# Designing a minibinder for the bacterial hemoglobin-like protein HbO

Target, HbO: MTQTPYDYIGEEKLHELVDVFYSHVSVHEELAPLFPADLSETARKQKQFLTQFLGGPMLYTEEHGHPMLRARHMPFVITPQQAENWLSCMKQAMDDVNLSGDIREYILERLTMTAHHMVNHP

Starting binder, 85 residues: GRKIFREFDKELFKRRYEEFKKNADDEDLFKEFIEVMKKYGPDADEFEKLLKKKDEESLKKLAAYYMKYNYGFDLDYLLELAEEL

The two are predicted to dock like this:
């Protein structure tokens, strides 16, 4: 049976990953200032986006419209260091929730490409 | 390792292409996206042309453009996947 990455990871693990990811973001000295102090809505939106991004239901677009990641981030300065900091928090979260194997490496590769696509400042 | 990644990418693209095909007649759904494309590159005219044409090849290209601008995928890679469907 062919599976999307979403079918493979499943909703429960994906939601756990996002929640743990933001627990790391919330205490990261360079990232935390870029986000709201209360991350509950941020995490909810990220669950919707990653569900959609990995081939699941179009939850983000149904509520928020098209993601348009680069356009939505153009008002903000996104440096290569900030992309790497974001990815570092994601790697820590993957470790914490015991996400491993091919699905971990796939998600990390896709998110790495997406994070660098959003870099808009040296 | 990379073969399974390509299989994931192909299934992901296939699902997005099928959703594009289902919604191709809803031009209001894509209005905001087209305005964003006008801001960030020359692809908007091509996207609008493809959206009006709506044949199978055009819908696959539309899905590739959508995934480029909404998820950050590489367009040439997606177009290669589209030829394999």
């Amino acid at each position: 049976m062919t599976q999307t990455p979403y079918d493979y990871i499943g909703e429960e693990k994906l939601h756990e990953l996002v929640d743990v990811f933001y627990s790391h973001v919330s205490v990261h000295e360079e990232l935390a200032p870029l986000f709201p102090a209360d991350l509950s809505e941020t995490a909810r939106k990220q669950k919707q986006f990653l569900t959609q991004f990995l081939g699941g239901p179009m939850l983000y677009t149904e509520e928020h419209g098209h993601p348009m990641l680069r356009a939505r981030h153009m008002p903000f300065v996104i440096t290569p260091q900030q992309a790497e900091n974001w990815l570092s928090c994601m790697k820590q979260a993957m470790d914490d929730v015991n996400l491993s194997g091919d699905i971990r490496e796939y998600i990390l590769e896709r998110l790495t490409m997406t994070a660098h696509h959003m870099v808009n400042h040296p | 390792g990379r073969k399974i990644f390509r299989e994931f990418d192909k299934e992901l693209f296939k699902r997005r292409y099928e959703e594009f095909k289902k919604n191709a007649d809803d031009e209001d759904l894509f209005k905001e996206f087209i305005e964003v494309m006008k801001k960030y590159g020359p692809d908007a005219d091509e996207f609008e042309k493809l959206l009006k044409k709506k044949d199978e090849e055009s819908l696959k290209k539309l899905a590739a453009y959508y995934m480029k601008y909404n998820y950050g995928f590489d367009l040439d890679y997606l177009l290669e996947l589209a030829e394999e469907l």

Binder helix 1 lies against the target's N-terminus and the helix carrying D102, Y106 and R110. Binder helices 2 and 4 meet the target's H66–M68 loop, and helix 4 also reaches target F49 and F53.

All structures and effects on binding here come from computation, not experiment. Each trial starts from, and is compared with, the best design so far; mutations carry forward only where stated.

## Helix 4 and the adjoining loop

Trial 1 combines N70→E and F73→Y. Binder N70 touches target P67 and M68, hydrogen-bonding to the latter's backbone; F73 rests on target R110. How does this pair look for binding?

Result: Promising. Predicted binding improves, and both mutations are kept. E70 adds a hydrogen bond to the target's L69 backbone, and Y73 also reaches target M113. Either could be responsible.

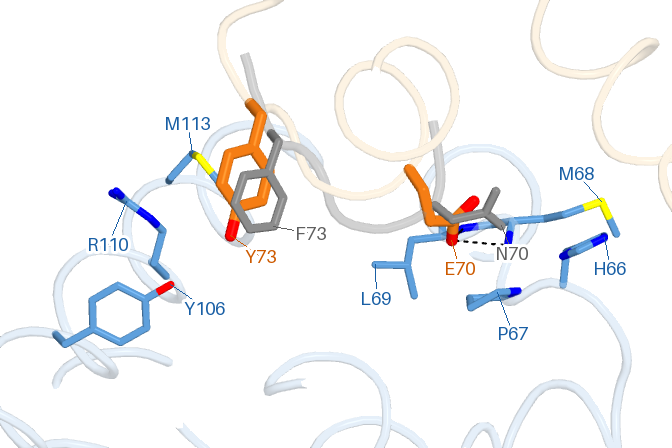
N70→E and F73→Y near target M68, L69, R110 and M113, with old side chains gray, new ones orange and target residues blue. Dashes in these pictures mark polar contacts in a single prediction; only those that persist from model to model count as bonds in the text.

Trial 2, Y73→I, replaces the ring lying on target R110 and M113. True or false: the variant is predicted to bind less tightly.

Result: True, much less tightly. I73 touches only target R110, and the binder shifts. A short, branched side chain probably cannot span this surface.

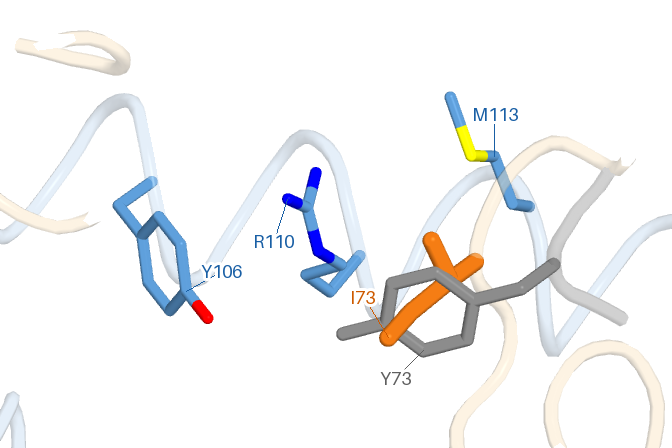
Y73→I beside target Y106, R110 and M113.

## Along helix 1

Trial 3, I4→E, changes a residue resting against target D102. Does it make the modelled association less stable?

Result: Yes, far less stable. E4 puts a negative charge beside that of target D102, so repulsion is the likely cause.

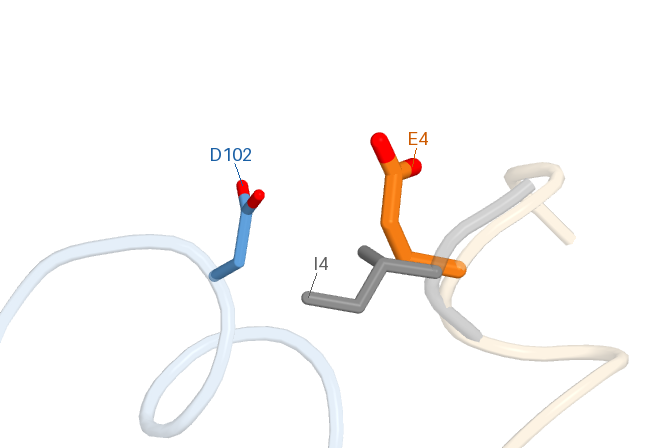
I4→E beside target D102.

Trial 4 combines F8→D, E11→D and R15→K. Binder F8 nestles among target T4, P5, Y8, I103 and Y106; E11 hydrogen-bonds to target T2, and R15 to the target's G55 backbone. Is this expected to be a worse binder?

Result: Yes, far worse, and it cannot be placed reliably on the target. Putting charge into a largely hydrophobic patch is a plausible cause, but no mutation is isolated.

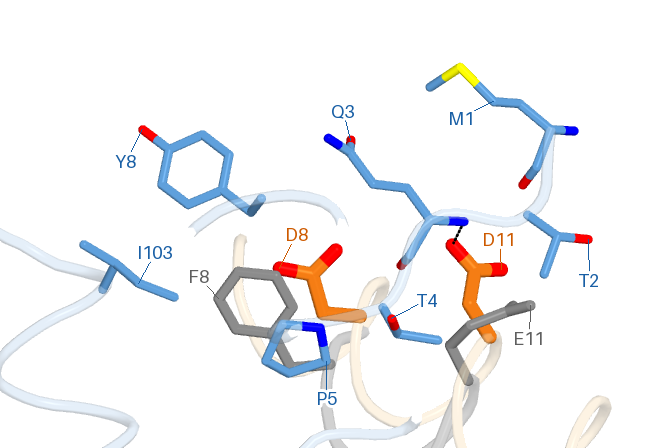
F8→D and E11→D near target T2, T4, P5, Y8 and I103.

Trial 5 combines D9→K, R16→Y and E19→M. Binder D9 hydrogen-bonds to target Y106 and pairs with target R110, R16 bonds to the target's Q52 backbone, and E19 touches target M58. Does predicted binding get worse or better?

Result: Much worse, most likely. No dependable binding position emerges. Reversing the charge beside target R110 may contribute, as may the other mutations.

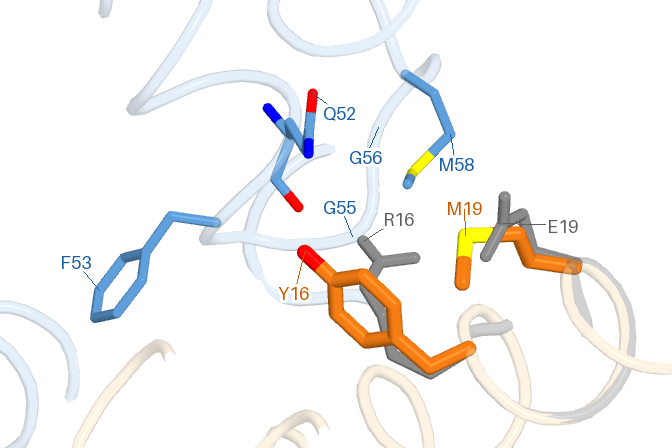
R16→Y and E19→M, overlaid on the earlier design's pose, near target Q52, G55 and M58.

## Side chains on helices 1 and 4

Trial 6, K68→Y, alters a residue that only grazes target H117. Claim: the variant is a better predicted binder. Agree or disagree?

Result: Disagree; it is predicted to bind worse. Y68 is just as peripheral, and binder Y69 loses its backbone hydrogen bond to target H117, which may explain the decline.

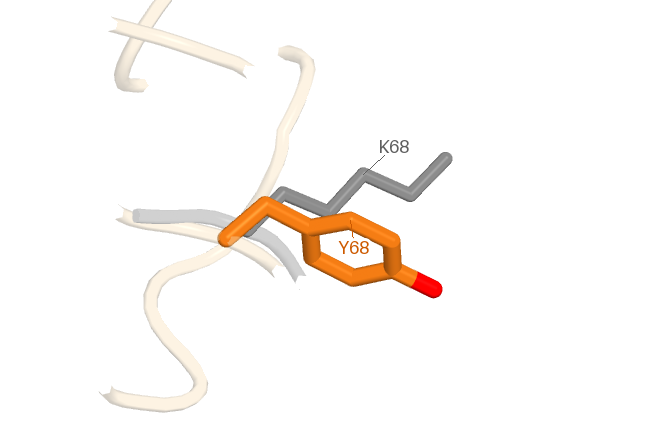
K68→Y, with no target residue near enough to show.

Trial 7, F5→K, replaces a ring lying across target E105, Y106 and E109. How does it look for binding?

Result: Poor; predicted binding deteriorates sharply. K5 forms a salt bridge with target E109, while binder D9 loses its bridge to target R110. The new charge pair apparently cannot substitute for hydrophobic packing.

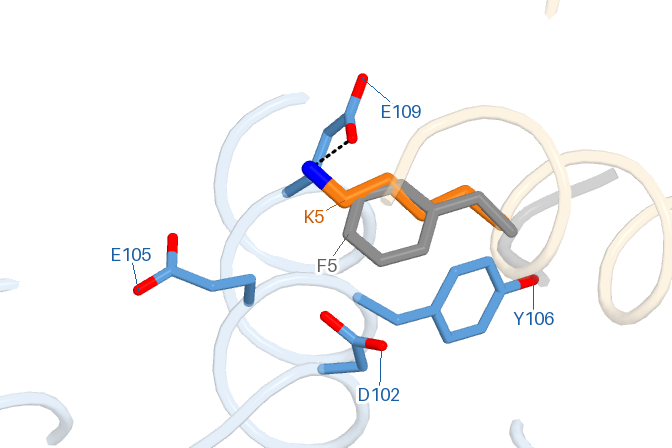
F5→K beside target E105, Y106 and E109.

Trial 8, Y66→D, removes a ring that touches and hydrogen-bonds to target H66. True or false: the variant is expected to bind less tightly.

Result: False; predicted binding is roughly equal, and binder Y66 stays. D66 makes no lasting contact, and the binder shifts. The tyrosine may be dispensable, or the shift may compensate.

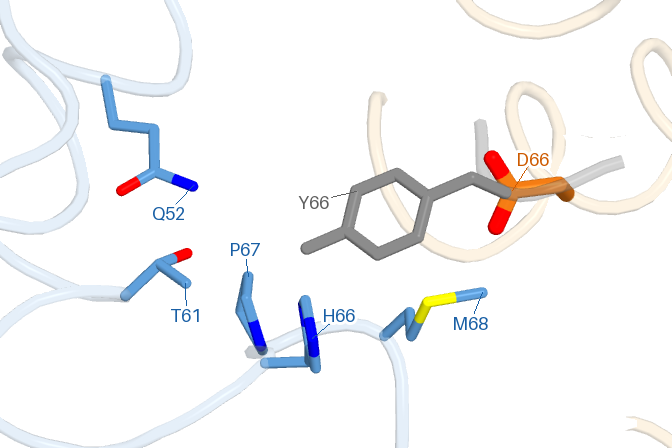
Y66→D near target T61, H66 and P67.

Trial 9, E70→R, changes the residue that touches target P67 and bonds to the backbone of target M68 and L69. Does the modelled association become less stable?

Result: Yes, it becomes less stable. The binder sits differently, its new arginine only skimming the target. Arginine's side chain cannot accept hydrogen bonds as glutamate and asparagine do, which probably matters here.

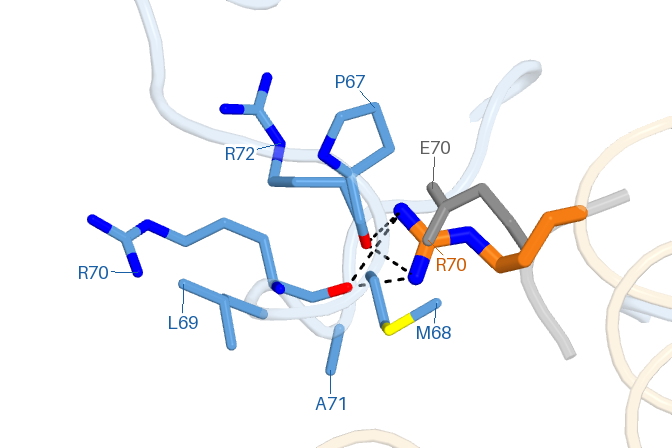
Binder E70→R near target P67 through R72.

Trial 10, L12→I, reshapes a side chain touching target P5 and L54. Is the variant a worse binder in the model?

Result: No, it is predicted to bind better, and I12 is kept. It retains both contacts and adds target G55 and Y106. Branching nearer the backbone seems to fit this space more snugly.

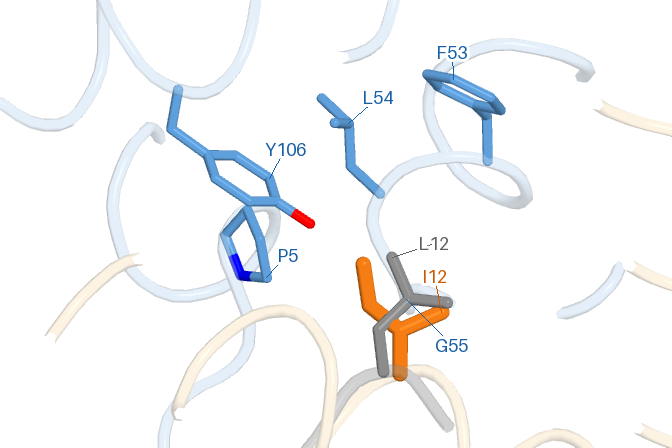
L12→I among target P5, L54, G55 and Y106.

Trial 11, Y71→F, removes the hydroxyl from a residue that lies on target F49 and F53 and bonds through its backbone to target T114. Does predicted binding get worse or better?

Result: Worse, most likely. F71 preserves those contacts and touches target Q52, so its own contacts do not explain the decline. Elsewhere, binder F30 and Y40 lose contacts.

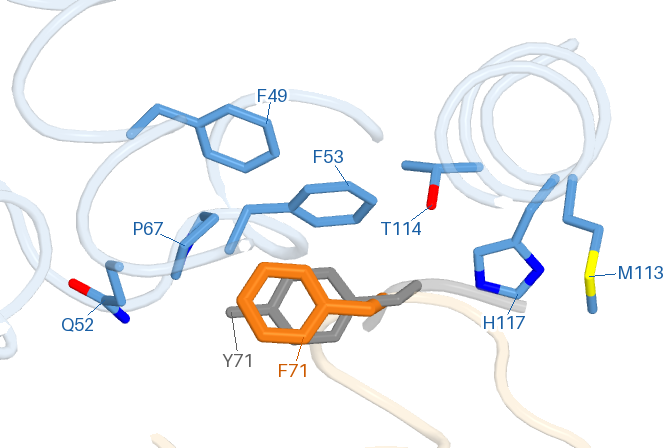
Y71→F near target F49, Q52, F53 and T114.

Trial 12, F5→I, replaces the ring on target E105, Y106 and E109. Claim: predicted binding improves. Agree or disagree?

Result: Disagree; it is about equal, and binder F5 stays. I5 still covers target E105 and Y106. Set beside lysine's result, this suggests that hydrophobicity matters more here than a ring.

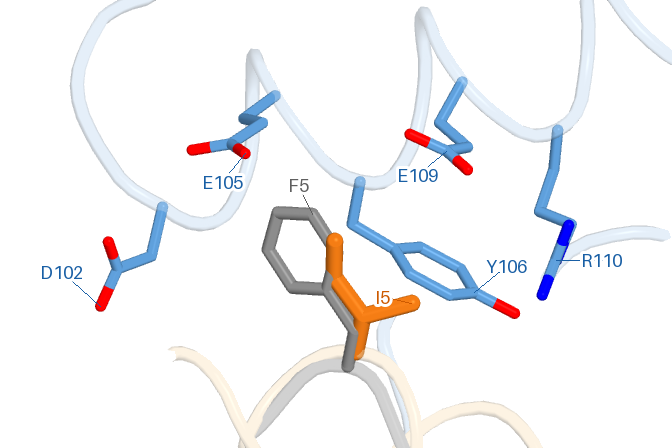
F5→I beside target E105, Y106 and E109.

## Aromatic contacts

Trial 13 combines F8→N and Y71→N. Binder F8 fills the patch around target P5, Y8 and I103; Y71 lies on target F49 and F53. How does this pair look for binding?

Result: Poor; predicted binding falls steeply. The binder shifts, N8 hydrogen-bonds to target Y106 and the target's F53 and G55 backbones, and N71 makes only glancing contact. The new bonds apparently cannot repay the loss of both rings.

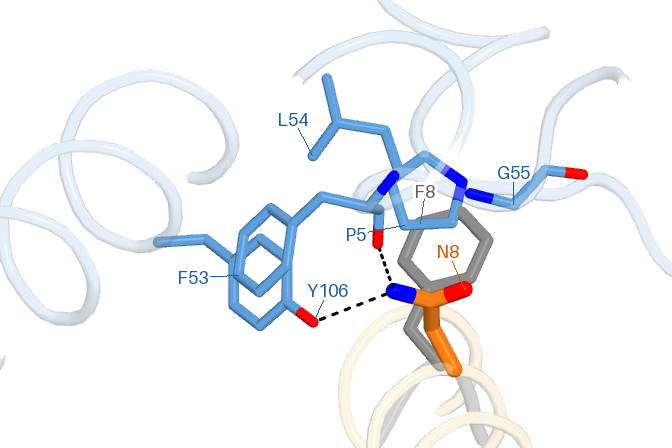
F8→N near target F53, G55 and Y106, with the old binder overlaid on the new pose.

Trial 14 combines F8→M, in that same patch, with Y73→F, on target R110 and M113. True or false: the variant is predicted to bind less tightly.

Result: True, by a wide margin. M8 loses target T4, F73 loses target M113, and binder D9 loses its salt bridge. Exact shape may matter, though the mutations' effects cannot be separated.

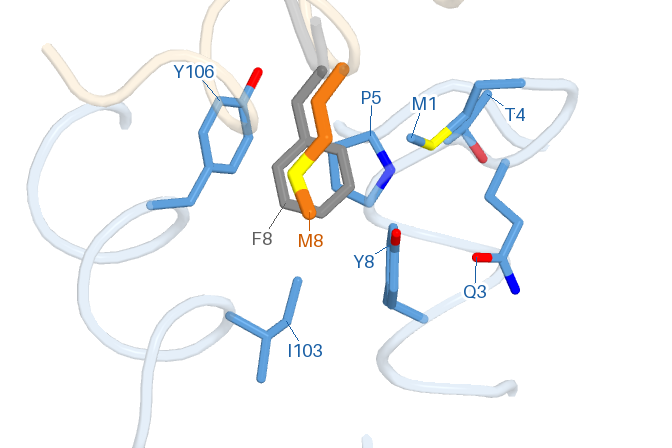
F8→M among target T4, P5, Y8, I103 and Y106.

## Polar contacts and the loop after helix 4

Trial 15 combines D9→E, R16→S and L29→D. Binder D9 bonds to target Y106 and R110, R16 meets target Q52 and M58, and L29's backbone bonds to target H66. Does the modelled association become less stable?

Result: Yes, far less stable. E9 holds target Y106 but lacks the salt bridge, S16 and D29 have no consistent partners, and the binder shifts. Several losses may add up.

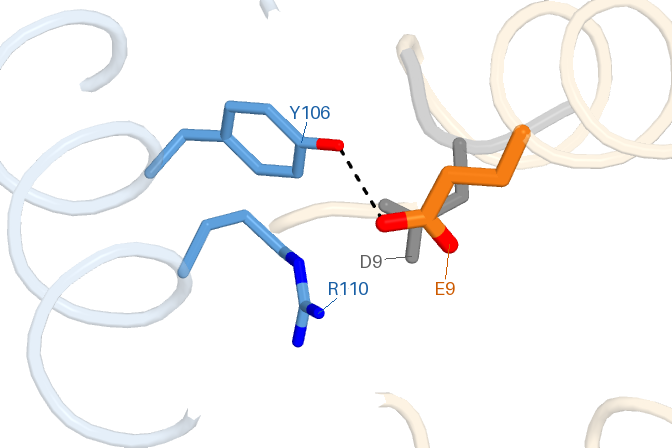
D9→E beside target Y106 and R110.

Trial 16, D9→F, replaces the carboxylate linking target Y106 and R110. Is this expected to be a worse binder?

Result: Yes, far worse. F9 merely brushes both residues. Losing the hydrogen bond and salt bridge, with little packing in return, is the likely cause.

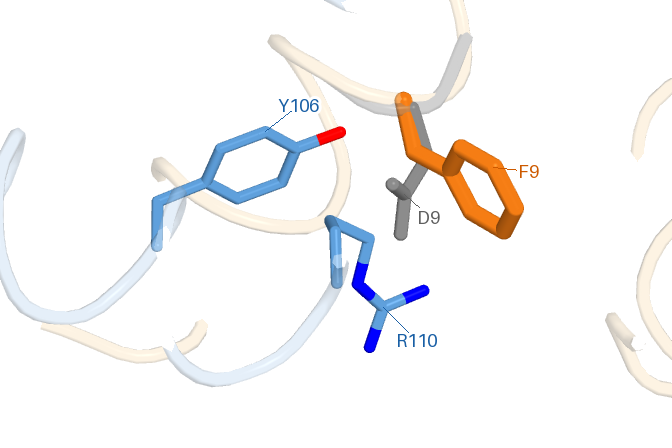
D9→F beside target Y106 and R110.

Trial 17 combines R16→Q, E19→D and G72→V. Binder R16 and E19 touch target M58, R16 also bonds to the target's Q52 backbone, and G72 scarcely reaches target M113 and H117. Does predicted binding get worse or better?

Result: Better, most likely, and all three are kept. V72 settles against target M113, T114 and H117, its backbone bonding to target R110. D19 retains target M58, which Q16 only grazes. Binder Y73 gains a hydrogen bond to target Y106, while D9 loses its salt bridge. Valine's added packing is a plausible cause, but it is not tested alone.

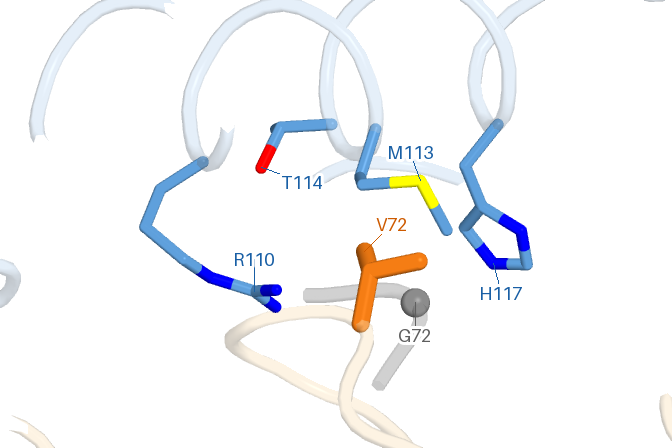
G72→V among target R110, M113, T114 and H117.

Trial 18 combines R15→K, E70→Y and V72→G. Binder R15 now bonds to the target backbone at Q52 and G56, and E70 does so at M68; V72 covers target M113, T114 and H117. Claim: the variant is a better predicted binder. Agree or disagree?

Result: Disagree; it is predicted to bind far worse. The binder shifts, K15 disengages, Y70 touches target A71, and G72 offers only a backbone bond to target T114. Lost hydrogen bonds and lost packing may both contribute.

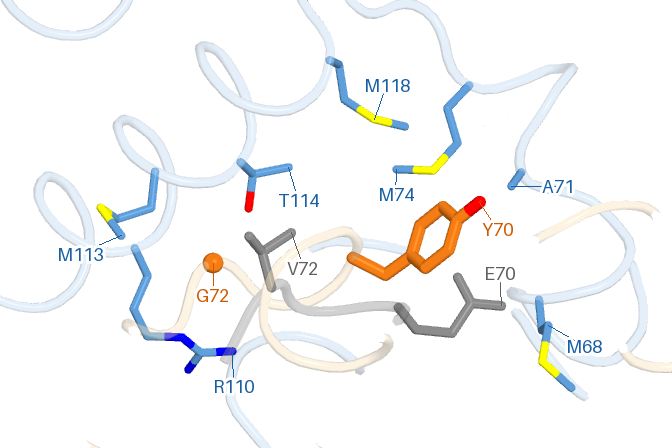
E70→Y and V72→G near target M68, A71, M113 and T114.

Trial 19 repeats D9→F, now that binder D9 touches and hydrogen-bonds to target Y106 without a salt bridge. How does it look for binding?

Result: Poor; predicted binding deteriorates greatly, with no reliable placement. This suggests that aspartate's value goes beyond the salt bridge, probably through its bond to target Y106.

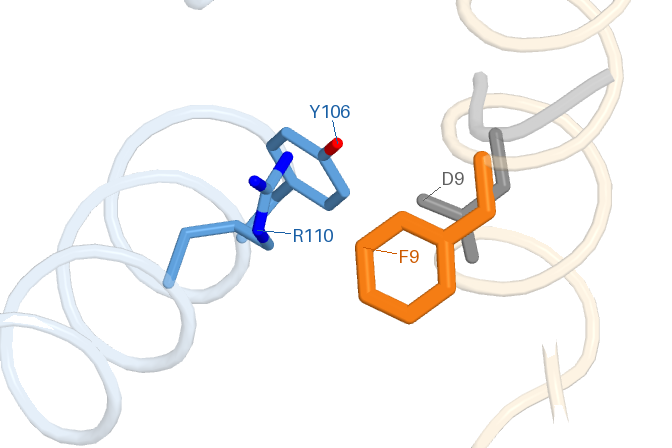
D9→F near target Y106 and R110.

## What HbO wants from a binder

The best design carries L12→I, R16→Q, E19→D, N70→E, G72→V and F73→Y, and is predicted to bind far better than the start.

Final sequence: GRKIFREFDKEIFKRQYEDFKKNADDEDLFKEFIEVMKKYGPDADEFEKLLKKKDEESLKKLAAYYMKYEYVYDLDYLLELAEEL

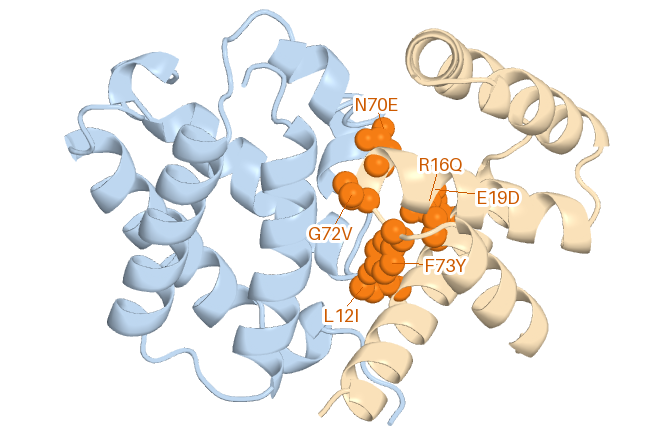
The final complex, with the target pale blue, the binder pale orange and side chains that differ from the start as orange spheres.

The predictions favor a hydrophobic face on binder helix 1: I4 beside target D102, phenylalanine or isoleucine at position 5, and I12 against target P5 and L54. Binder F8 also appears important, though it is only changed alongside other residues. Farther along, they favor tyrosine at binder positions 71, on target F49 and F53, and 73, on target R110, probably helped by valine between them.

The favored polar contacts are binder D9 to target Y106, an acceptor such as E70 to the target's M68 backbone and, less certainly, R15 to the target's Q52 and G56 backbones. Binder position 66 tolerates aspartate.

The predictions argue against glutamate at binder position 4, lysine at 5, phenylalanine at 9 or 71, tyrosine at 68, arginine at 70 and isoleucine at 73. They also caution against trading hydrophobic packing for a new salt bridge or hydrogen bond.